# Reading a nanobody interface on an FkbM-type methyltransferase domain

The target is a methyltransferase FkbM domain-containing protein from Flavobacteriaceae, and the sequence used here may be only one domain of it. Enzymes of this broad class transfer methyl groups onto other molecules. The binder is a nanobody, a single antibody domain that meets its target mainly through three loops, CDR1, CDR2 and CDR3.

Target sequence: MRGVIKFLPKFMTERIKVFYYNSKQPGYKFSLKNNSYKTETASWSIFSSTPLYFITKEIERYEQYYKIGRDDTVIDAGAFNGILSLVYAEKAKSGKVFSFEPDRKNLQGLDENLNLNGNPKNIQLIKEGLWSYRGEIKFYEAGSVASSSFYKAEDSQENIISVTSLDNFVEENNIKKIDFIKMDVEGAELNILKGARKMLSNFKPNLSIATYHLVEGELTYKSVEEFFKEMNYPCETVFFNDGEIITYAGPQIEN

Starting binder sequence: QVQLVESGGGLVQAGGTLKLSCAASGSDLPYYEVAWYRQAPGKQRELVASIRARRRINYADSVKGRFTISKDNAENTLYLRMNSLKPEDTAVYYCKAEVIENRDVVPYWGQGTQVTVSS

Predicted starting complex, target first:
Amino acid sequence: MRGVIKFLPKFMTERIKVFYYNSKQPGYKFSLKNNSYKTETASWSIFSSTPLYFITKEIERYEQYYKIGRDDTVIDAGAFNGILSLVYAEKAKSGKVFSFEPDRKNLQGLDENLNLNGNPKNIQLIKEGLWSYRGEIKFYEAGSVASSSFYKAEDSQENIISVTSLDNFVEENNIKKIDFIKMDVEGAELNILKGARKMLSNFKPNLSIATYHLVEGELTYKSVEEFFKEMNYPCETVFFNDGEIITYAGPQIEN
Amino acid sequence: QVQLVESGGGLVQAGGTLKLSCAASGSDLPYYEVAWYRQAPGKQRELVASIRARRRINYADSVKGRFTISKDNAENTLYLRMNSLKPEDTAVYYCKAEVIENRDVVPYWGQGTQVTVSS
Repeated sequence: MRGVIKFLPKFMTERIKVFYYNSKQPGYKFSLKNNSYKTETASWSIFSSTPLYFITKEIERYEQYYKIGRDDTVIDAGAFNGILSLVYAEKAKSGKVFSFEPDRKNLQGLDENLNLNGNPKNIQLIKEGLWSYRGEIKFYEAGSVASSSFYKAEDSQENIISVTSLDNFVEENNIKKIDFIKMDVEGAELNILKGARKMLSNFKPNLSIATYHLVEGELTYKSVEEFFKEMNYPCETVFFNDGEIITYAGPQIEN
Repeated sequence: QVQLVESGGGLVQAGGTLKLSCAASGSDLPYYEVAWYRQAPGKQRELVASIRARRRINYADSVKGRFTISKDNAENTLYLRMNSLKPEDTAVYYCKAEVIENRDVVPYWGQGTQVTVSS
């Protein structure tokens, strides 16, 4: 009988998975819709090209200390496939989500997920990386000097991406406020923060930053905590039991 | 103290399959990274496969498509399923776990399990 599952149609094996994960994750409802997946909670519902069974904790953890409000302006730094941007847009219905993702392979999946949700008008995609300045940065196969964008190890080619800073972005687009920043940027955390000093001082957003990345042999939470201490900006790092590390910062963090 | 115990090694013919297990015990701390390494006679220890933090999986080029790393969080056990084995895969296979202790990454190693692939 070990070979019987190999002969089941894909729609049958997917239905078995949906039933299993619905039983394991209360508060979430997963379902199949044509050639896509639907994920529902009490407060939001989105469609995706791949199932979301394994990212529900990630969704919850980014909002551990700050709940996105209906009128919020949100930055999704390192948007990847756009799932968190879609969740945030469902919450900030009268607000705006600015999603930064420079990686062409990720942008393909991101565009697909946006299309599945009717291309929400409150999401603006920025196909640039975030950094400390406006320009271009290179990635070298040996001894990469920047880790601001997601890329695969088997891509041995030298890659050039366009970057901007949050301070430049805010000024150039006449942004009036930013309430929340999610950041998962593969080690570029400190460089991005260095390019955001002005908007951090002016807007005082709450931030949730994935800081489990290694840069020069150290976890990035260390340099990120030092940055916020220098700015007298409240922060707290949480070490989760599955290896996730998130540094939270902003007015909702009491020191 | 983290303790890692590998099992599932042995002798297998080329083209065969083995599944290695690594049982972890003794830690209440988050695992930052779990990995399989191997060391053939006369060679340096090399990374075979790893799972970092949540879902970032990396494979050595020599094993991509043939080996699969997985983790069972409920059993606190790391696996390496090795398909289409070649004589070149003959090595001692080591389990490595990196844990967060005192806000730093600390590595722990198993004793290793021998895999021998005959032609």

Residues are numbered sequentially along each chain as shown. The structures and binding effects described here all come from computation; none has been measured in a laboratory.

The site on the target mixes two kinds of surface. One is acidic, with Glu58, Asp184, Glu186, Glu225, Asp242 and Glu244. The other is greasy and partly aromatic, with Tyr212, Leu214, Leu219, Tyr221 and Phe239. The starting binder faces the acidic part with a run of CDR2 arginines, Arg54, Arg55 and Arg56, and with Arg103 in CDR3. Its Tyr32 (CDR1), Ile100 and Val105 (both CDR3) cover greasy patches, while its Asp104 pairs with the target's Lys222.

Each trial changes one or two binder residues in the best design so far, called the parent. A mutation is carried forward only if the new design is predicted to bind better than that parent.

## CDR3 around Arg103, and the CDR2 arginines

**Trial 1**

p.Arg56Gly + p.Arg103Asp appears detrimental to binding in the prediction, so the parent stays. In the parent, Arg56 forms a salt bridge with the target's Glu186. Arg103 forms another with Glu225, packs on Tyr221 and Phe239, and makes a backbone hydrogen bond to Tyr221. The variant has no reliable modelled pose, but the likely problem is charge: one mutation removes a positive side chain and the other puts a negative one near Glu225.

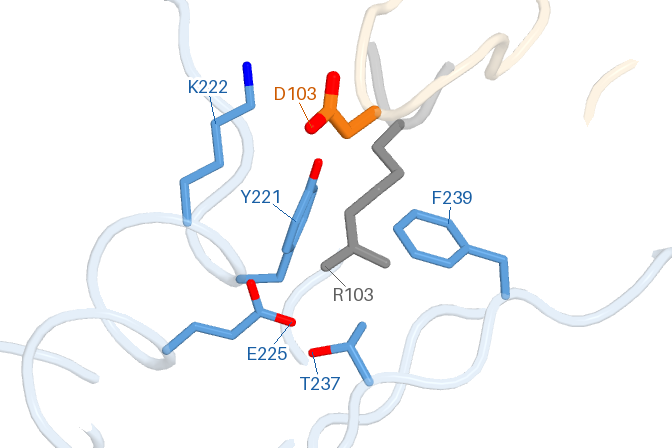
p.Arg103Asp on the earlier design's pose, with the old side chain gray, the new one orange, and the target's Tyr221, Lys222, Glu225, Thr237 and Phe239 blue. Dashes in these pictures mark polar contacts in a single prediction; the discussion ignores those that don't recur across predictions.

**Trial 2**

Variant p.Arg103Val, scored against the same parent: a predicted loss in affinity, and the mutation is dropped. This time position 103 changes alone. Valine is small and uncharged, so it cannot keep the salt bridge with the target's Glu225, which probably explains the loss. The model offers no dependable pose for the new contacts.

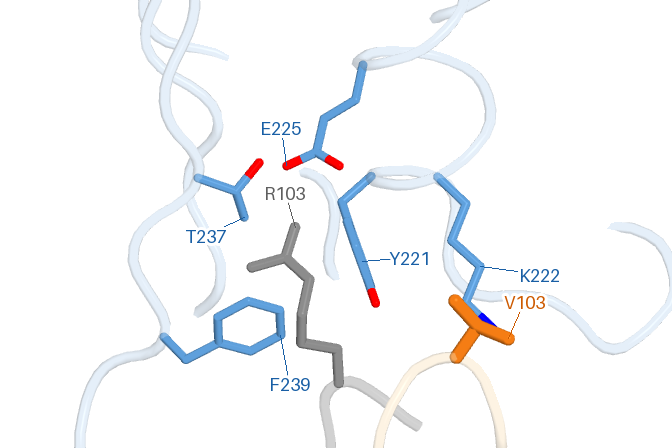
p.Arg103Val on the earlier design's pose, near the target's Tyr221, Lys222, Glu225, Thr237 and Phe239.

**Trial 3**

The binder is altered by p.Arg103Trp. Its grip on the target is predicted to be loosened, and the parent is kept. Tryptophan is large and aromatic, which might seem to suit the target's Tyr221 and Phe239. It has no positive charge for Glu225, though, and that again is the likely cost. Where the new ring settles is uncertain.

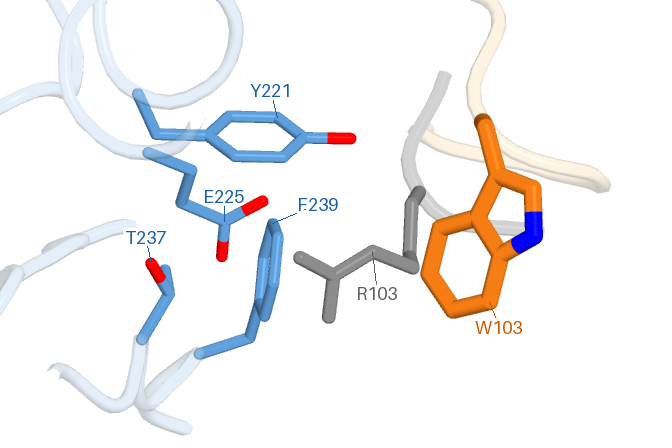
p.Arg103Trp on the earlier design's pose, near the target's Tyr221, Glu225, Thr237 and Phe239.

**Trial 4**

p.Asp104Tyr + p.Val105Thr appears detrimental to binding, again by prediction, and neither mutation is carried forward. In the parent, Asp104 forms a salt bridge with the target's Lys222, and Val105 packs on Leu219. Tyrosine lacks the negative charge, and threonine is more polar than valine. Either change could hurt, and the trial cannot say which matters more.

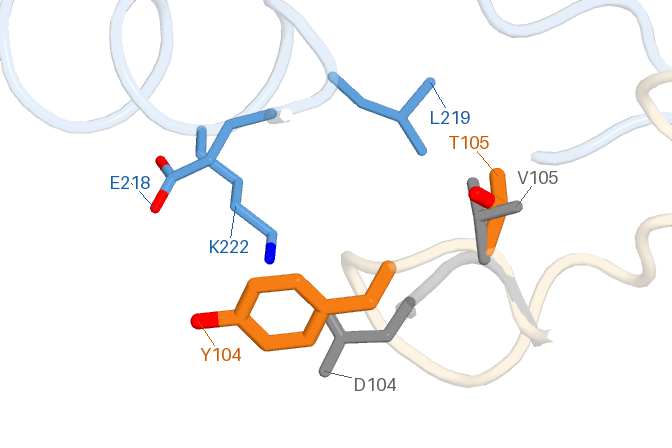
p.Asp104Tyr and p.Val105Thr on the earlier design's pose, near the target's Glu218, Leu219 and Lys222.

**Trial 5**

Variant p.Arg55Ile + p.Asp104Asn, scored against the target: a predicted loss in affinity, so the parent is unchanged. Arg55 in CDR2 forms a salt bridge with the target's Glu58, and its side chain hydrogen-bonds to the backbone of Phe54. Asp104 pairs with Lys222. Both replacements are uncharged, so both salt bridges should go, a plausible reason for the result. The two effects cannot be separated.

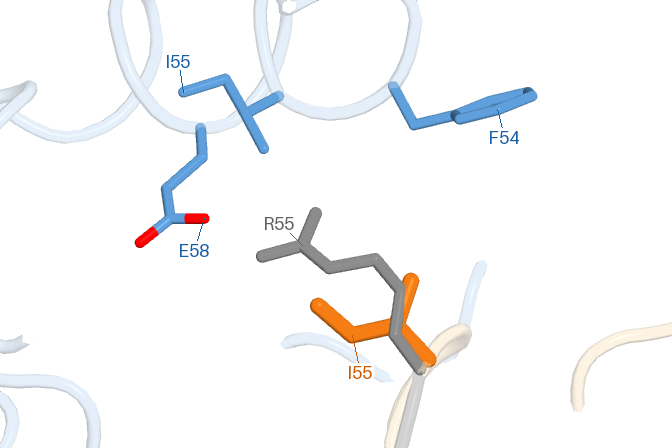
p.Arg55Ile on the earlier design's pose, near the target's Phe54, Ile55 and Glu58.

**Trial 6**

The binder is altered by p.Arg103Tyr. Its predicted grip on the target is loosened, and arginine remains at 103. Tyrosine brings an aromatic ring and a polar group, but no positive charge to pair with the target's Glu225. The same inference covers valine and tryptophan here: neither bulk nor aromaticity seems to replace the charge.

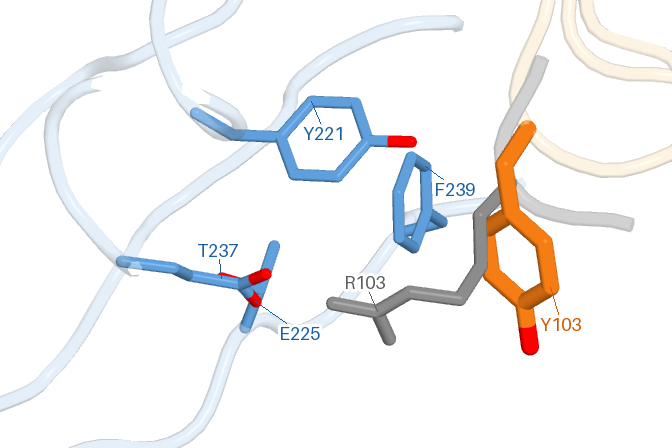
p.Arg103Tyr, near the target's Tyr221, Glu225, Thr237 and Phe239.

## CDR2 and the far end of CDR3

**Trial 7**

p.Arg52Gly + p.Ile100Pro appears detrimental to binding in the computed ranking, and the parent stands. Arg52, in CDR2, makes only marginal contact with the target's Leu214 at this stage. Ile100, in CDR3, packs on Phe239. Proline is greasy too, but smaller and more rigid, so it may fill that spot less well. No trustworthy pose exists to check this, and the glycine may also contribute.

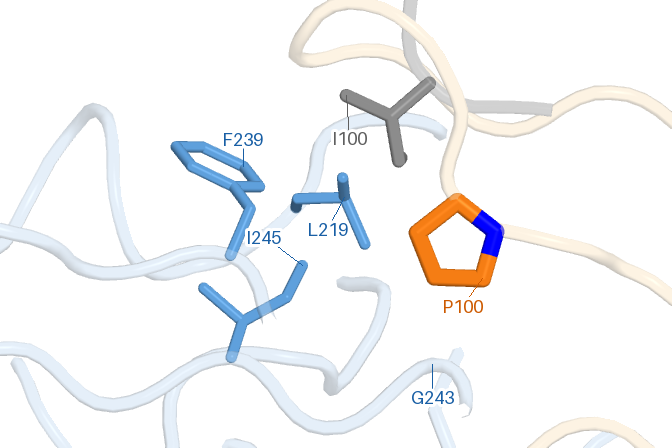
p.Ile100Pro, near the target's Leu219, Phe239, Gly243 and Ile245.

**Trial 8**

Variant p.Arg54Asp + p.Arg103Met, scored against the target: a predicted loss in affinity, with nothing carried forward. Arg54 forms salt bridges with the target's Asp242 and Glu244, although it also sits near the like-charged Arg61. Aspartate would face those acids with a negative charge, while methionine leaves Glu225 without a partner. Both mutations remove positive charge from an acidic site, the probable reason for the loss.

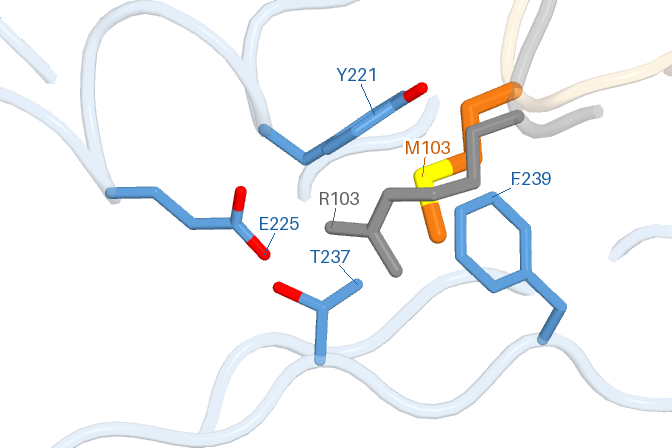
p.Arg103Met, near the target's Tyr221, Glu225, Thr237 and Phe239.

**Trial 9**

The binder is altered by p.Arg54Lys. Its grip on the target is predicted to be tightened, and the variant becomes the new parent. Arg54 paired with the target's Asp242 and Glu244 while crowding Arg61. Lys54 instead forms salt bridges with Glu58 and Asp184, hydrogen-bonds to Tyr62, and packs on Glu58, Tyr212 and Glu244. The positive charge is kept, and moving it away from Arg61 may be what helps. Nearby, the binder's Ala53 now also touches the target's Gly243.

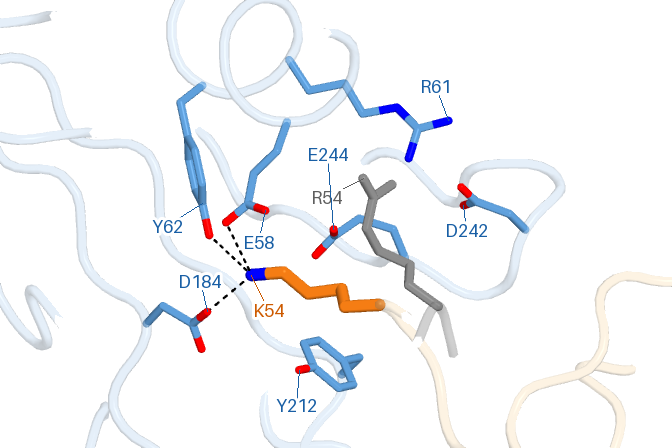
p.Arg54Lys, near the target's Glu58, Arg61, Tyr62, Asp184, Tyr212, Asp242 and Glu244.

**Trial 10**

p.Lys54Arg + p.Asp104Glu appears detrimental to binding, as modelled, and the parent keeps Lys54 and Asp104. Arg54 returns to Asp242 and Glu244, close to the target's Arg61, and gives up lysine's contacts with Glu58, Asp184 and Tyr62. Glu104 still forms the salt bridge with Lys222. The changes at 54 therefore look the likelier cause, though the longer acid at 104 is not cleared.

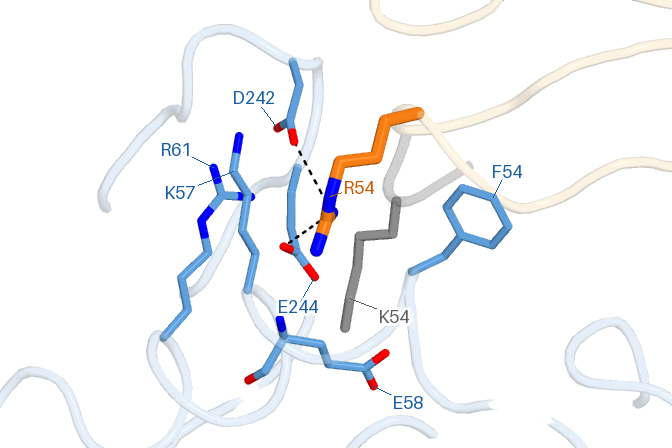
p.Lys54Arg, with the old binder laid onto the new pose, near the target's Phe54, Lys57, Glu58, Arg61, Asp242 and Glu244.

**Trial 11**

Variant p.Ala53Pro + p.Glu98Leu, scored against the target: a predicted gain in affinity, and both mutations join the parent. Pro53 packs on the target's Tyr212 and Gly243, just as Ala53 did. Position 98, in CDR3, has no steady contact with the target before or after. The listed contacts do not explain the gain, and the pair leaves open which mutation brings it.

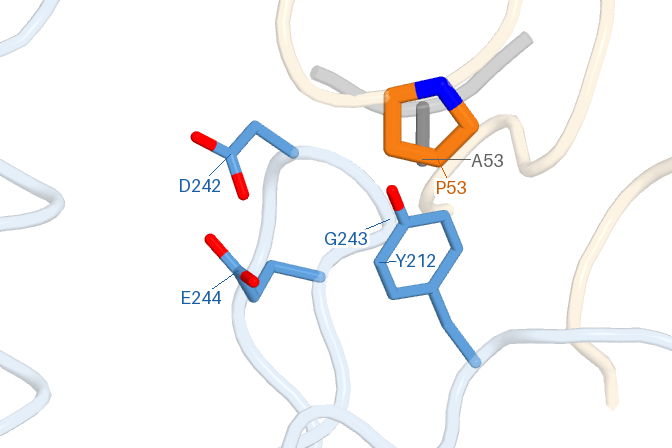
p.Ala53Pro, near the target's Tyr212, Asp242, Gly243 and Glu244.

## CDR1 and its neighbours

**Trial 12**

The binder is altered by p.Tyr32Leu + p.Val106Ser. Its grip on the target is computed to be tightened, and this pair is also carried forward. Tyr32, in CDR1, packed on the target's Tyr212 and Leu214, and its side chain hydrogen-bonded to the backbone of Tyr212. Leu32 keeps the packing but cannot make that hydrogen bond. Residue 106 touches nothing steadily in either version. Leucine evidently suits the greasy patch well enough, but the contacts alone do not show where the improvement arises.

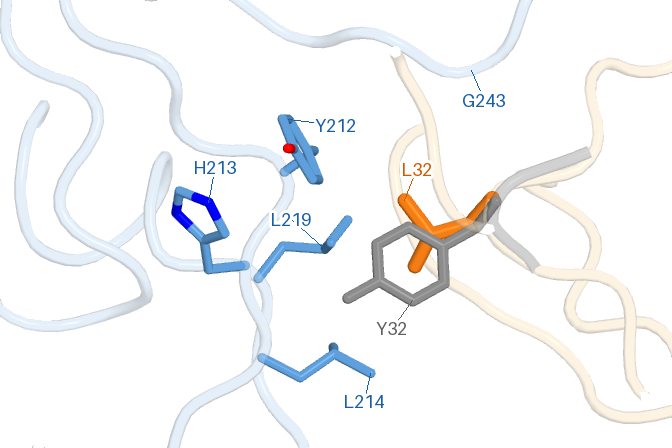
p.Tyr32Leu, near the target's Tyr212, His213, Leu214, Leu219 and Gly243.

**Trial 13**

p.Pro30Ile + p.Glu101Gln appears detrimental to binding in the prediction, so the parent holds. Pro30, in CDR1, packs on the target's Asn241. Ile30 has only a fleeting contact with Asp242, and the whole pose shifts. Leu32 loses Tyr212 and Leu214, and Arg52 loses its salt bridge with Glu186. The binder's Tyr31 gains contacts with Glu58 and Tyr212, apparently too little to compensate. Residue 101 has no steady contact either way.

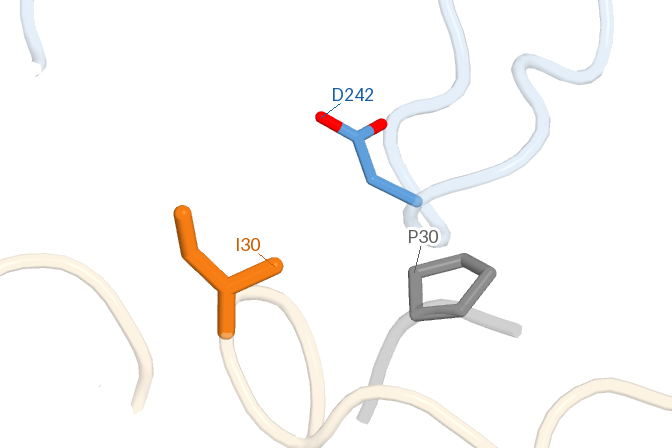
p.Pro30Ile, with the old binder laid onto the new pose, near the target's Asp242.

**Trial 14**

Variant p.Arg52Ala + p.Val105Leu, scored against the target: a predicted loss in affinity, and the parent is retained. Leu105 keeps Leu219 and adds Leu214. Ala52, however, loses the salt bridge with Glu186, and Arg56 loses its links to Asp184 and Tyr212. Leu32 also leaves Leu214. Lost charge pairing probably outweighs the added greasy contact, though the two mutations are not tested apart.

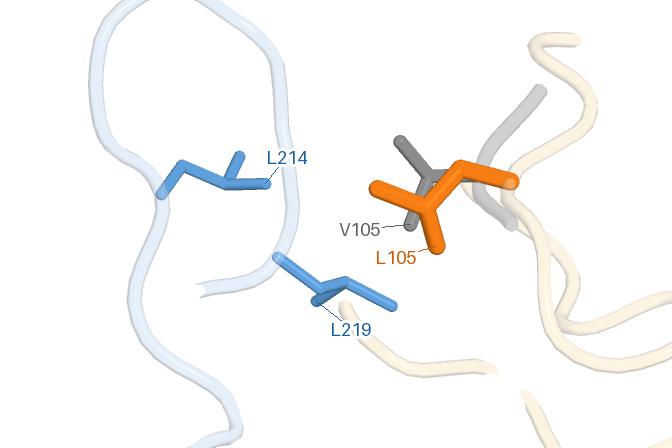
p.Val105Leu, near the target's Leu214 and Leu219.

**Trial 15**

The binder is altered by p.Pro30Val + p.Arg103Phe. Its grip on the target is predicted to be greatly loosened, and the parent does not change. Phenylalanine, like the other replacements at 103, has no positive charge for the target's Glu225. Pro30's contact with Asn241 is at risk too. Without a dependable pose, the large loss cannot be divided between them.

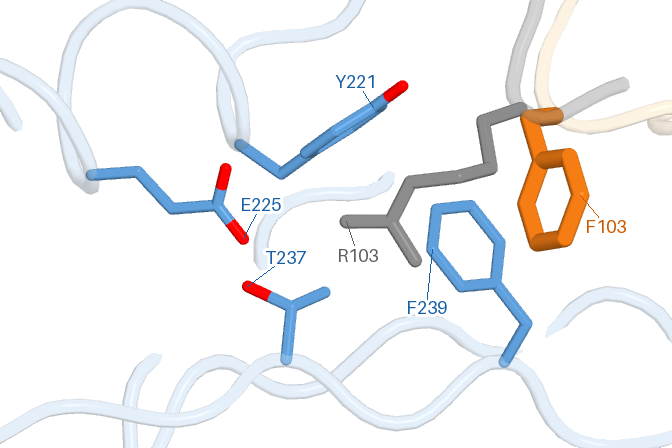
p.Arg103Phe, near the target's Tyr221, Glu225, Thr237 and Phe239.

**Trial 16**

p.Pro30Ile appears strongly detrimental to binding, by prediction, and is not carried forward. Here the mutation stands alone. Ile30 moves onto the target's Phe54 and the pose shifts. Leu32 loses Tyr212 and Leu214, Pro53 loses Gly243, and the binder's Asp28 comes close to the like-charged Asp242. The loss probably reflects this wider disturbance more than the single contact at 30.

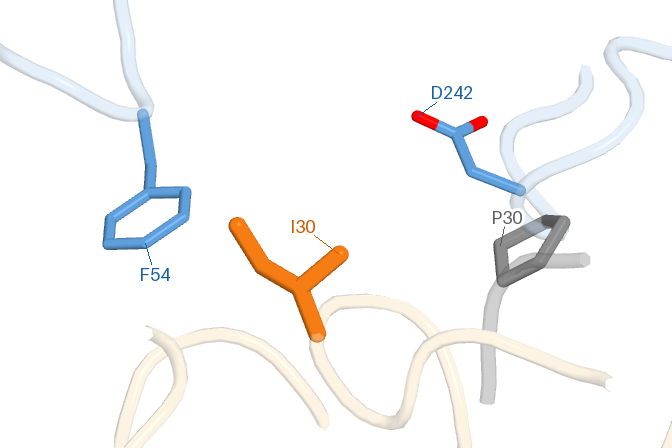
p.Pro30Ile, with the old binder laid onto the new pose, near the target's Phe54 and Asp242.

## The whole interface

The best design overall is the parent left by trial 12. It carries p.Tyr32Leu, p.Ala53Pro, p.Arg54Lys, p.Glu98Leu and p.Val106Ser, and is predicted to bind far better than the start. Its modelled interface is held with moderate confidence.

Final binder sequence: QVQLVESGGGLVQAGGTLKLSCAASGSDLPYLEVAWYRQAPGKQRELVASIRPKRRINYADSVKGRFTISKDNAENTLYLRMNSLKPEDTAVYYCKALVIENRDVSPYWGQGTQVTVSS

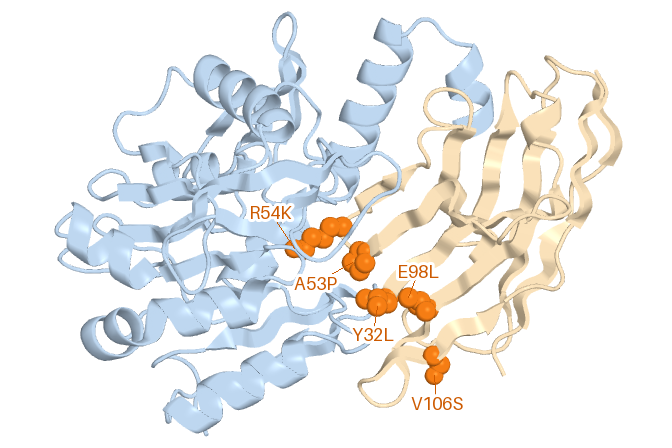
The whole final complex, with the target pale blue, the binder pale orange, and the side chains that differ from the start shown as orange spheres.

## What this target wants from a binder

The predictions favor positive charge against the target's acidic surface. Arg103 is the clearest case: valine, tryptophan and tyrosine each fail there alone, and aspartate, methionine and phenylalanine fail in company. At 54, lysine is favored over arginine, as a single mutation shows, and aspartate fares badly alongside another change. Arginines at 52, 55 and 56 also pair with acids in the models. Replacing them coincides with losses, but always with a second mutation present.

Asp104 is the useful exception, a negative charge facing the target's Lys222. Tyrosine, asparagine and even glutamate there accompany losses, each in a pair.

Greasy side chains suit the patches between the charges. Leu32 covers Tyr212 and Leu214, Ile100 covers Phe239, Gly243 and Ile245, and Val105 sits on Leu219. Pro30 is best left alone, since isoleucine by itself shifts the pose. Pro53 fits well, but its benefit cannot be separated from that of Leu98, nor Leu32's from that of Ser106.

What to avoid, then, is acid or lost charge where the binder meets Glu58, Asp184, Glu186 or Glu225, and any change at CDR1 that pulls Leu32 off its patch.